# Side-chain replacements in a minibinder against an ABM domain-containing protein

The target is an ABM domain-containing protein from Gammaproteobacteria.

Target sequence: MSTQANKPLTIVATIKAKPEHVEQVKTELLKLTAASQDDQGCIQYDLHQENANSNGFVVYEIWENNECLQQHVQSPHFQNYVQVTDGMVDEFVVTEMTVIS

Starting binder sequence: GLIVTVDVTITTEEKELLDVEIRVRRAITGRTETRTLTVTVDNELTFSVDFNIDNLILDDERKDGLKMFLIRVTITDKDGNTDTFVTAELLR

Modelled complex:
């Protein structure tokens, strides 16, 4: 049994919206955020907008385990987010981390 | 090699000939692999398509960690009407 499988997972998702789509991407990220906070195993899910670069967004996420994260990505609200914003973002980067403090 | 399997179920009220496009996109780089096929659906058809995604992770500095792939399925009927379904897959 892997000890990583038993630790919470930290996810930082970085989204750069195309300039002409910033407001729609923001709207869809807010909808995604609200639904995701109720997902099984979601410990934290907070949407941020960059102060100096308004088309930049960051979601800070903590999930109980990998299975919960996988279920989130397969959820109807995540699928809807991806479908509606297809073609509107320049970057979508996901970084997986484990807390070490 | 890593494999993404895309499972598709299509329902129709009448027998239809449909074009199906499946796009697997590496989220961080935007690289894609696309598979197209034509199917005949009489009420219901279920099928799977396997993608070898090794070429989508080449030159990707995060190739050994968590990888996100975006999957888009577009179904087009003979009149050009489309229906689109999108999901994501996370792989290590």
């Amino acid at each position: 049994m892997s000890t990583q499988a038993n630790k919470p997972l930290t996810i930082v998702a970085t989204i750069k919206a195309k300039p002409e789509h910033v407001e729609q991407v923001k709207t869809e990220l807010l909808k995604l955020t609200a639904a995701s906070q109720d997902d099984q195993g979601c410990i934290q899910y907070d949407l941020h907008q960059e102060n100096a670069n308004s088309n930049g967004f960051v979601v800070y996420e903590i999930w109980e385990n990998n299975e919960c994260l996988q279920q989130h990505v397969q959820s109807p609200h995540f699928q809807n987010y991806v479908q509606v914003t297809d073609g509107m973002v320049d970057e979508f980067v996901v970084t997986e981390m484990t807390v070490i403090s | 090699g890593l494999i993404v399997t895309v499972d598709v179920t299509i329902t129709t009220e009448e027998k239809e000939l449909l074009d199906v496009e499946i796009r697997v996109r590496r989220a961080i780089t935007g690289r894609t692999e696309t598979r197209t096929l034509t199917v005949t659906v009489d009420n219901e058809l279920t099928f799977s398509v396997d993608f070898n995604i090794d070429n989508l992770i080449l030159d990707d500095e995060r190739k050994d960690g968590l990888k996100m792939f975006l999957i888009r399925v577009t179904i087009t009927d003979k009149d050009g009407n489309t229906d689109t379904f999108v999901t994501a897959e996370l792989l290590r």

All structures and effects on binding here are computed predictions, and none has been checked by experiment.

## Trial 1: A88L

Once A88L is in place, the binder is predicted to hold the target more loosely. Binder Ala88, on strand 6, rests against target Phe78, and its backbone hydrogen-bonds to target Gln74. With leucine, the complex cannot be modelled reliably, perhaps because a long, branched side chain lacks room against this helical surface. The starting sequence remains the working design.

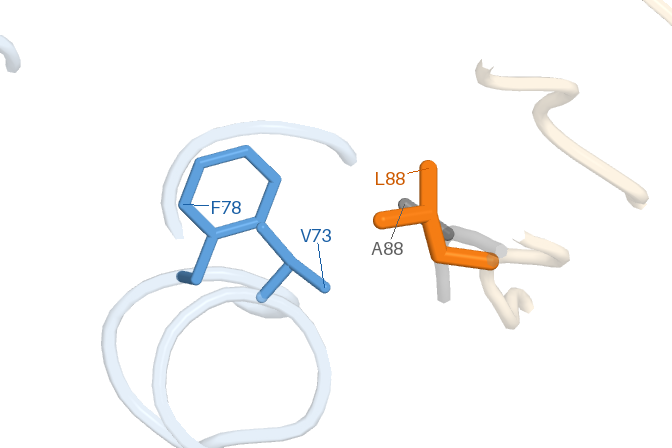
A88L beside target Val73 and Phe78, with the old side chain in gray, the new one in orange and target residues in blue. These views use one predicted model apiece and draw its polar contacts as dashes; the discussion ignores those that don't recur across predictions.

## Trial 2: A88F

Were the binder to take on A88F, the expected result would be weaker binding. An aromatic ring could in principle stack with target Phe78, but this variant has no well-defined placement on the target. As with leucine, crowding is a plausible cause, and Ala88 stays.

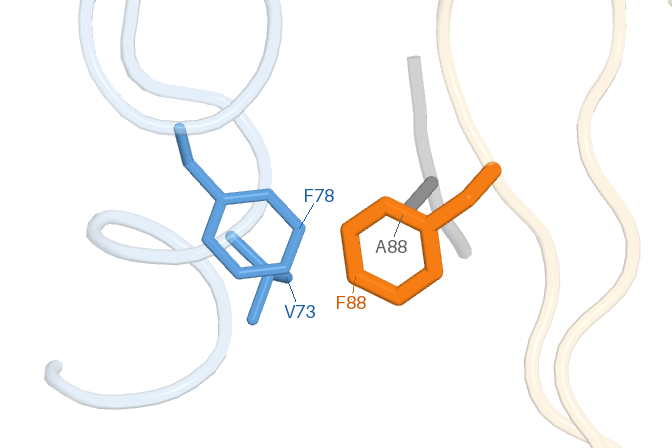
A88F with target Val73 and Phe78.

## Trial 3: R92S

The binder is changed by R92S, and what follows is a predicted impairment of binding. Arg92, the binder's last residue, hydrogen-bonds to target Asn66 and forms a salt bridge with target Glu96. Serine has neither the reach nor the charge for that bridge, which may be why the variant's docking is uncertain. Arg92 is retained.

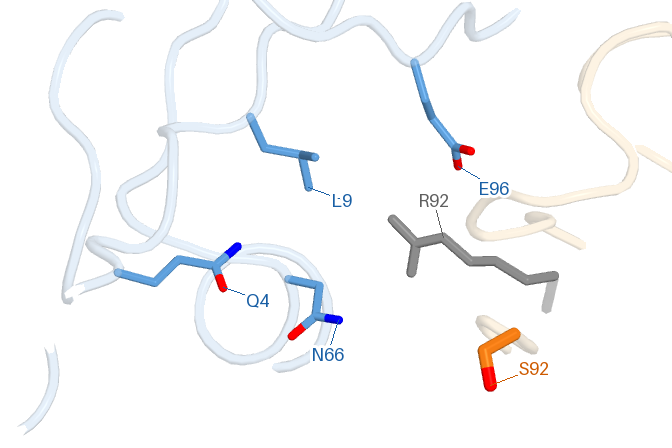
R92S with target Gln4, Leu9, Asn66 and Glu96.

## Trial 4: L90V

Once L90V is made, the modelled binder grips the target less tightly. Binder Leu90, on strand 6, lies against Leu69 and Val73 of a target helix. Valine is also hydrophobic, but it is shorter and probably reaches this patch less well, although no dependable structure emerges to confirm that. Leu90 stays.

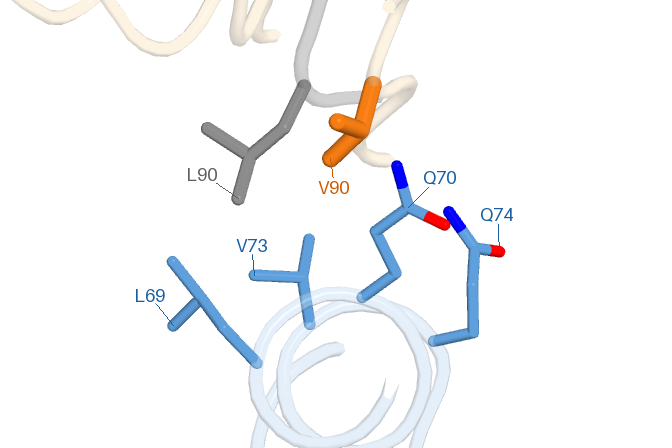
L90V with target Leu69, Gln70, Val73 and Gln74.

## Trial 5: A27T

Giving the binder A27T results in a predicted improvement in binding. Ala27, in a binder loop, only grazes target Phe92. Threonine settles against that strand residue and hydrogen-bonds to its backbone, while elsewhere the backbone of binder Ala88 gains a hydrogen bond to target Gln79. A small side chain carrying both a hydroxyl and a methyl seems suited to a spot where accessible backbone adjoins a hydrophobic ring. A27T enters the working design.

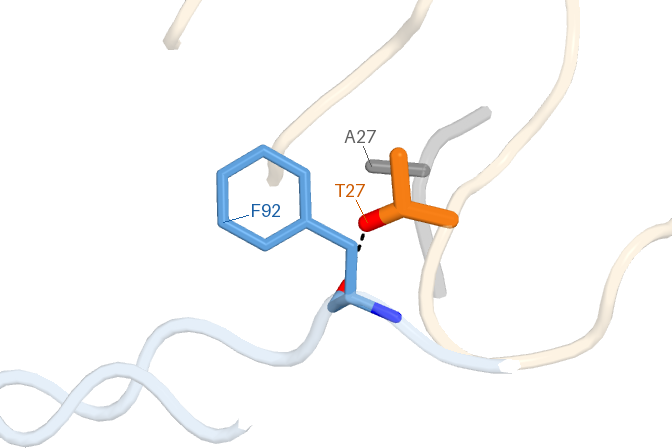
A27T next to target Phe92.

## Trial 6: I28K

The binder is changed by I28K, and a large enhancement of computed binding follows. Both isoleucine and lysine at this loop position lean on target Val93. The differences appear elsewhere: binder Thr27 gains a backbone-to-backbone hydrogen bond with target Phe92, and binder Ala88 now meets target Val82. Lysine's hydrocarbon stem can preserve the nonpolar contact, and its lack of branching may let the loop align better with the target strand. I28K is carried forward with A27T.

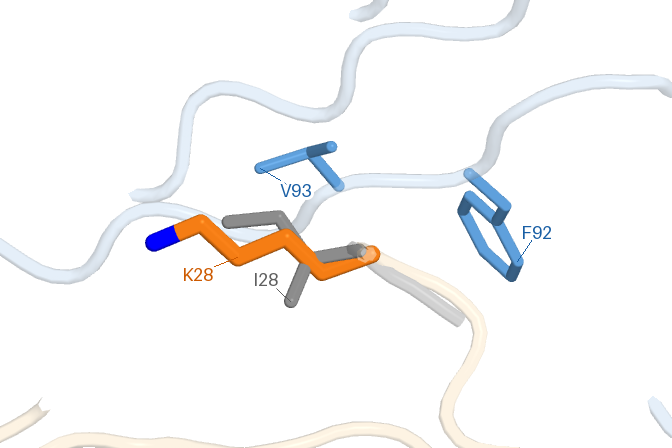
I28K with target Phe92 and Val93.

## Trial 7: T27H

Once T27H is introduced, the binder is expected to bind far more loosely. Histidine still touches target Phe92 and hydrogen-bonds to its backbone, and it also reaches target Glu91. However, the bond joining the two backbones disappears. The larger ring may hold the loop away from the strand, a cost that extra side-chain contact does not appear to repay. The working design keeps Thr27.

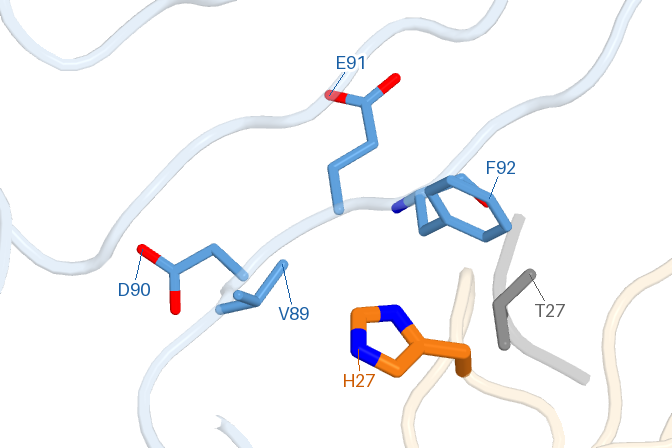
T27H with target Val89, Asp90, Glu91 and Phe92.

## Trial 8: V86H

Were the binder to take on V86H, predicted binding would be about the same. On strand 6, histidine keeps valine's contact with target Val82 and Gln83 and hydrogen-bonds to target Asp86. Binder Met68 and Thr87 also pick up contacts, with target Val73 and Gln79 respectively. Against this, binder positions 84, 86 and 88 lose backbone hydrogen bonds, and Ala88 parts from target Val82. The gains and losses seem to cancel, and Val86 stays.

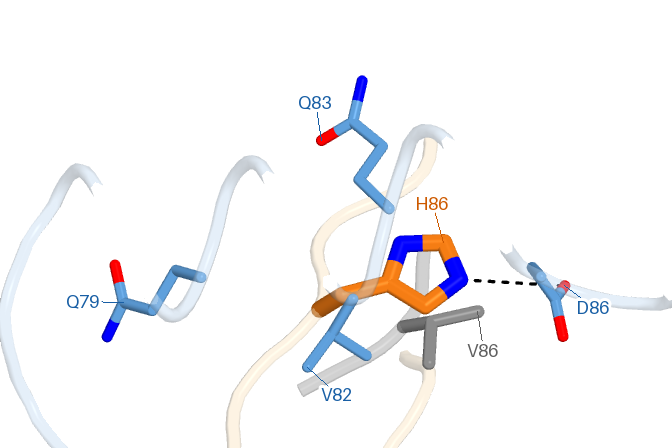
V86H with target Gln79, Val82, Gln83 and Asp86.

## Trial 9: R26N

The binder receives R26N, and the predicted consequence is impaired binding. Neither residue at this strand 2 position makes lasting contact with the target, and the only difference elsewhere is that binder Leu90 comes to lie against target Gln70. The contacts do not explain the decline. Arg26 is retained.

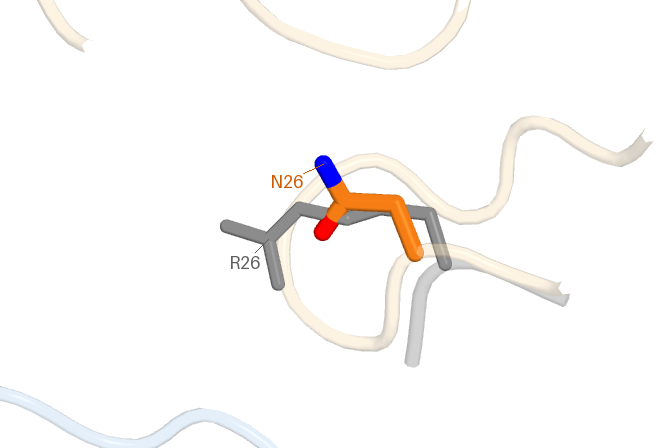
R26N, with no target residue near enough to be drawn.

## Trial 10: A88V

Once A88V is in place, the computed hold on the target loosens. Valine keeps the contact with target Phe78, trades target Val82 for Val73, and moves the backbone hydrogen bond from target Gln79 to Gln74. Its neighbours make some new contacts, but binder Val86 and Leu90 lose their backbone hydrogen bonds to target Gln83 and Gln70. Branching close to the backbone may unseat strand 6, so that hydrophobic contact here comes at a price further along. The replacement is dropped.

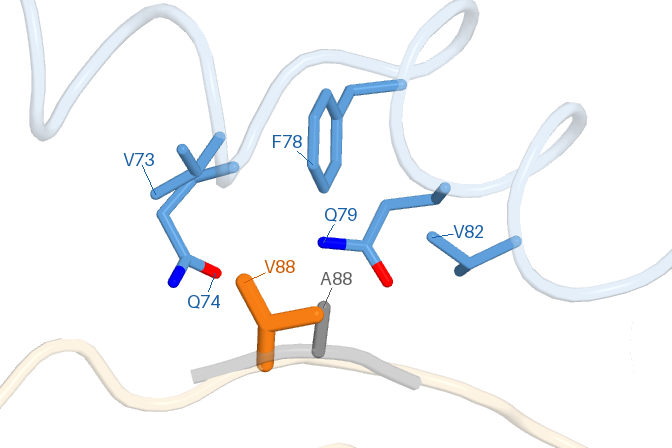
A88V with target Val73, Gln74, Phe78, Gln79 and Val82.

## Trial 11: S48E

Were the binder to carry S48E, essentially no change in binding would be expected. Position 48 lies on strand 4, where neither serine nor glutamate engages the target consistently. The added negative charge appears tolerated away from the interface, but it brings no advantage and Ser48 stays.

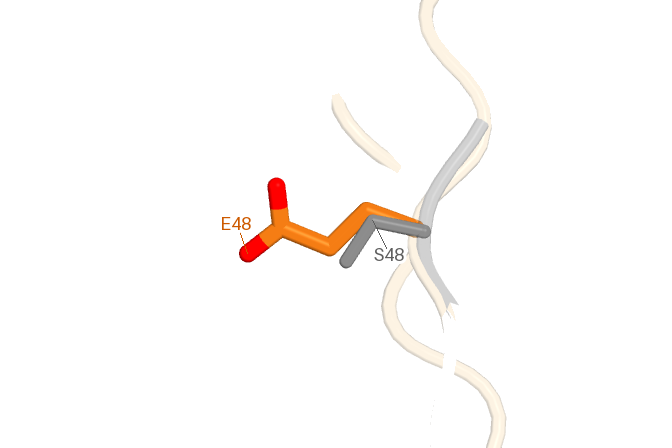
S48E, with no target residue within drawing range.

## Trial 12: F85D

The binder is changed by F85D, with no net effect on predicted binding. Although it belongs to strand 6, Phe85 only brushes target Gln83, and aspartate does the same. Elsewhere, binder Met68 gains contact with target Val73. The aromatic ring thus seems to contribute little directly to the interface. The working design keeps Phe85.

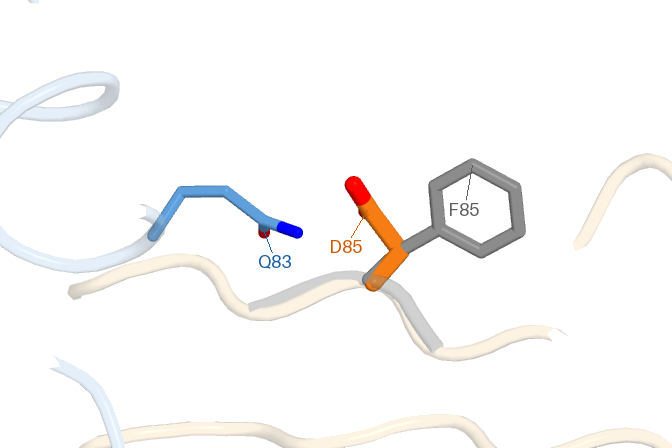
F85D near target Gln83.

## Trial 13: A88P

Once A88P is made, the binder is predicted to hold the target more tightly. Alanine contacts target Phe78 and Val82, and proline extends that packing to target Val73 and Gln79. The backbone hydrogen bond switches from target Gln79 to Gln74, but valine makes the same switch, so this alone cannot explain the gain. More likely, proline's compact ring fills the site without the projecting bulk of valine, leucine or phenylalanine, and it may also steady the local backbone. A88P joins A27T+I28K in the working design.

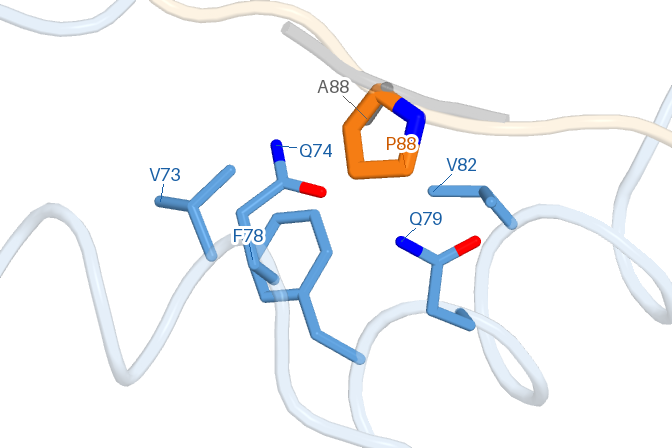
A88P with target Val73, Gln74, Phe78, Gln79 and Val82.

## Trial 14: R23P

Were the binder to take on R23P, the result would be a large predicted loss of binding. Arg23, on strand 2, forms a salt bridge with target Asp86, whereas the proline variant finds no convincing bound arrangement. Proline removes both the positive charge and a backbone hydrogen-bond donor of the kind that strands pair through. Either loss could be responsible, and Arg23 is retained.

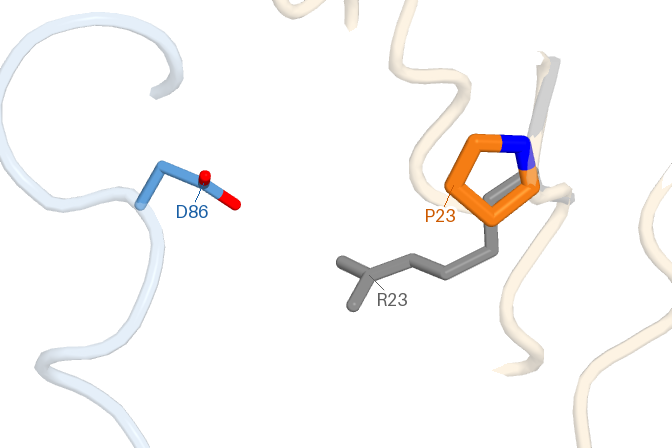
R23P near target Asp86, with the variant laid onto the earlier design's pose.

## Trial 15: F85Y

The binder receives F85Y, and what follows in the model is a severe impairment of binding. Where phenylalanine skims target Gln83, tyrosine lies against target Gln70. Binder Pro88 and Leu90 also lose their backbone hydrogen bonds to target Gln74 and Gln70, suggesting that the binder has shifted. The contacts leave open why an added hydroxyl would do this when aspartate is tolerated, though that comparison comes from a design without Pro88. Phe85 stays.

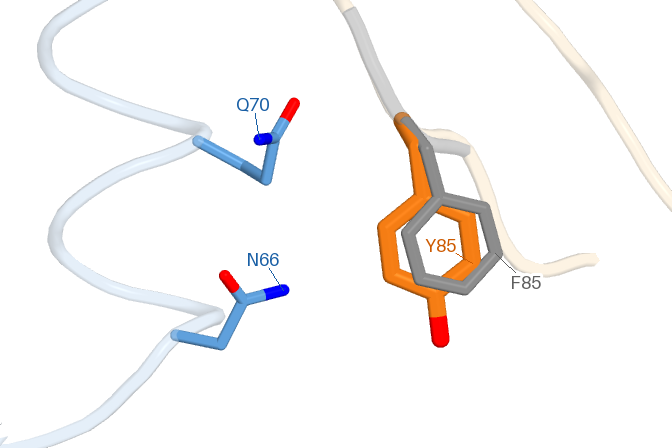
F85Y with target Asn66 and Gln70, with the old binder laid onto the new pose.

## Trial 16: R25Y

Once R25Y is introduced, the binder is expected to bind much more loosely. Arg25, on strand 2, makes only glancing contact with target Val89 and Asp90, and the tyrosine variant cannot be placed on the target with any certainty. Losing a positive charge near target Asp90 may matter, but such light contacts do not account for the size of the drop. Arg25 is retained.

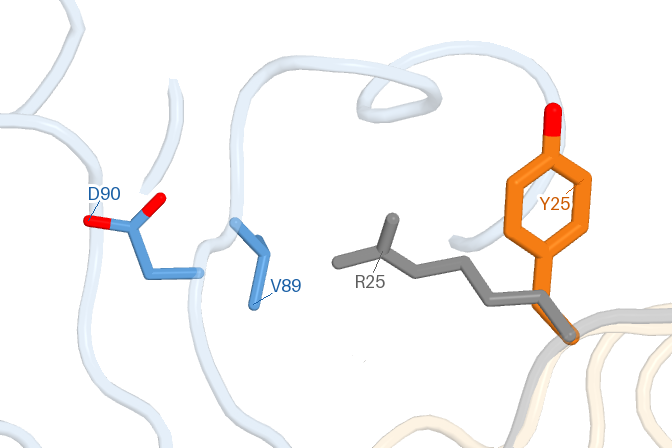
R25Y near target Val89 and Asp90, with the variant superimposed on the earlier design's pose.

## Trial 17: R92Q

Were the binder to carry R92Q, computed binding would fall sharply. Arg92 links the binder's tail to target Asn66 and Glu96, and with glutamine the bound geometry is unresolved. Glutamine is longer than serine and can donate hydrogen bonds, yet both fare worse than arginine. Their shared lack of charge points to the salt bridge with target Glu96 as a likely anchor. Arg92 stays.

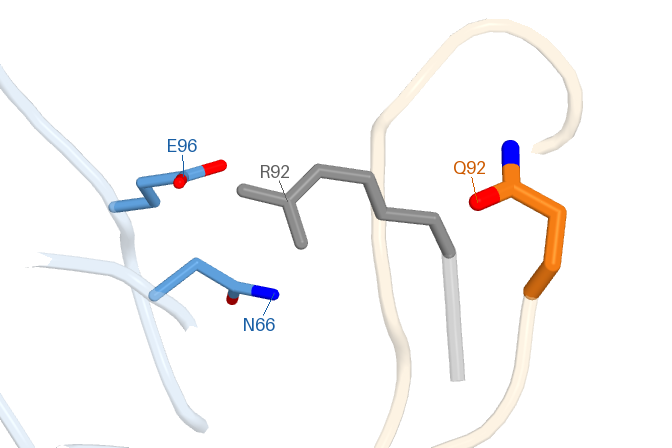
R92Q near target Asn66 and Glu96, with the variant overlaid on the earlier design's pose.

## A27T+I28K+A88P

The best design in the series carries A27T+I28K+A88P. It is predicted to bind far better than the starting binder, and its interface is modelled with confidence.

Final binder sequence: GLIVTVDVTITTEEKELLDVEIRVRRTKTGRTETRTLTVTVDNELTFSVDFNIDNLILDDERKDGLKMFLIRVTITDKDGNTDTFVTPELLR

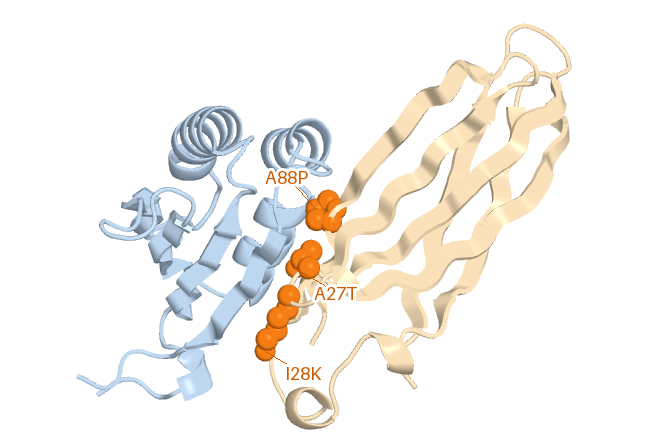
The whole final complex, with the target in pale blue, the binder in pale orange and the side chains of A27T+I28K+A88P as orange spheres.

Along the target strand bearing Phe92 and Val93, the predictions favor a binder loop that comes close enough to pair backbones. Small, hydrogen-bonding threonine suits position 27 better than alanine or histidine, and flexible lysine suits position 28 much better than isoleucine.

Against the target's helical surface, they favor closely fitted nonpolar side chains: compact proline at binder position 88, beside target Phe78, and leucine at 90, long enough to reach target Leu69 and Val73. Backbone hydrogen bonds from binder positions 84, 86, 88 and 90 to target glutamines accompany this packing. Binder Leu66, Met68 and Leu70 add further contact, though no trial varies them.

Opposite the target's acidic residues, the predictions favor arginine. Binder Arg92 pairs with target Glu96, while binder Arg23 and the unvaried Arg72 pair with target Asp86.

The replacements they disfavor are branched or aromatic side chains at binder position 88, a shorter one at 90, neutral ones at 92 and proline at 23. Tyrosine at 25 or 85 and asparagine at 26 also lower predicted binding, so a position with little target contact is not necessarily free to change.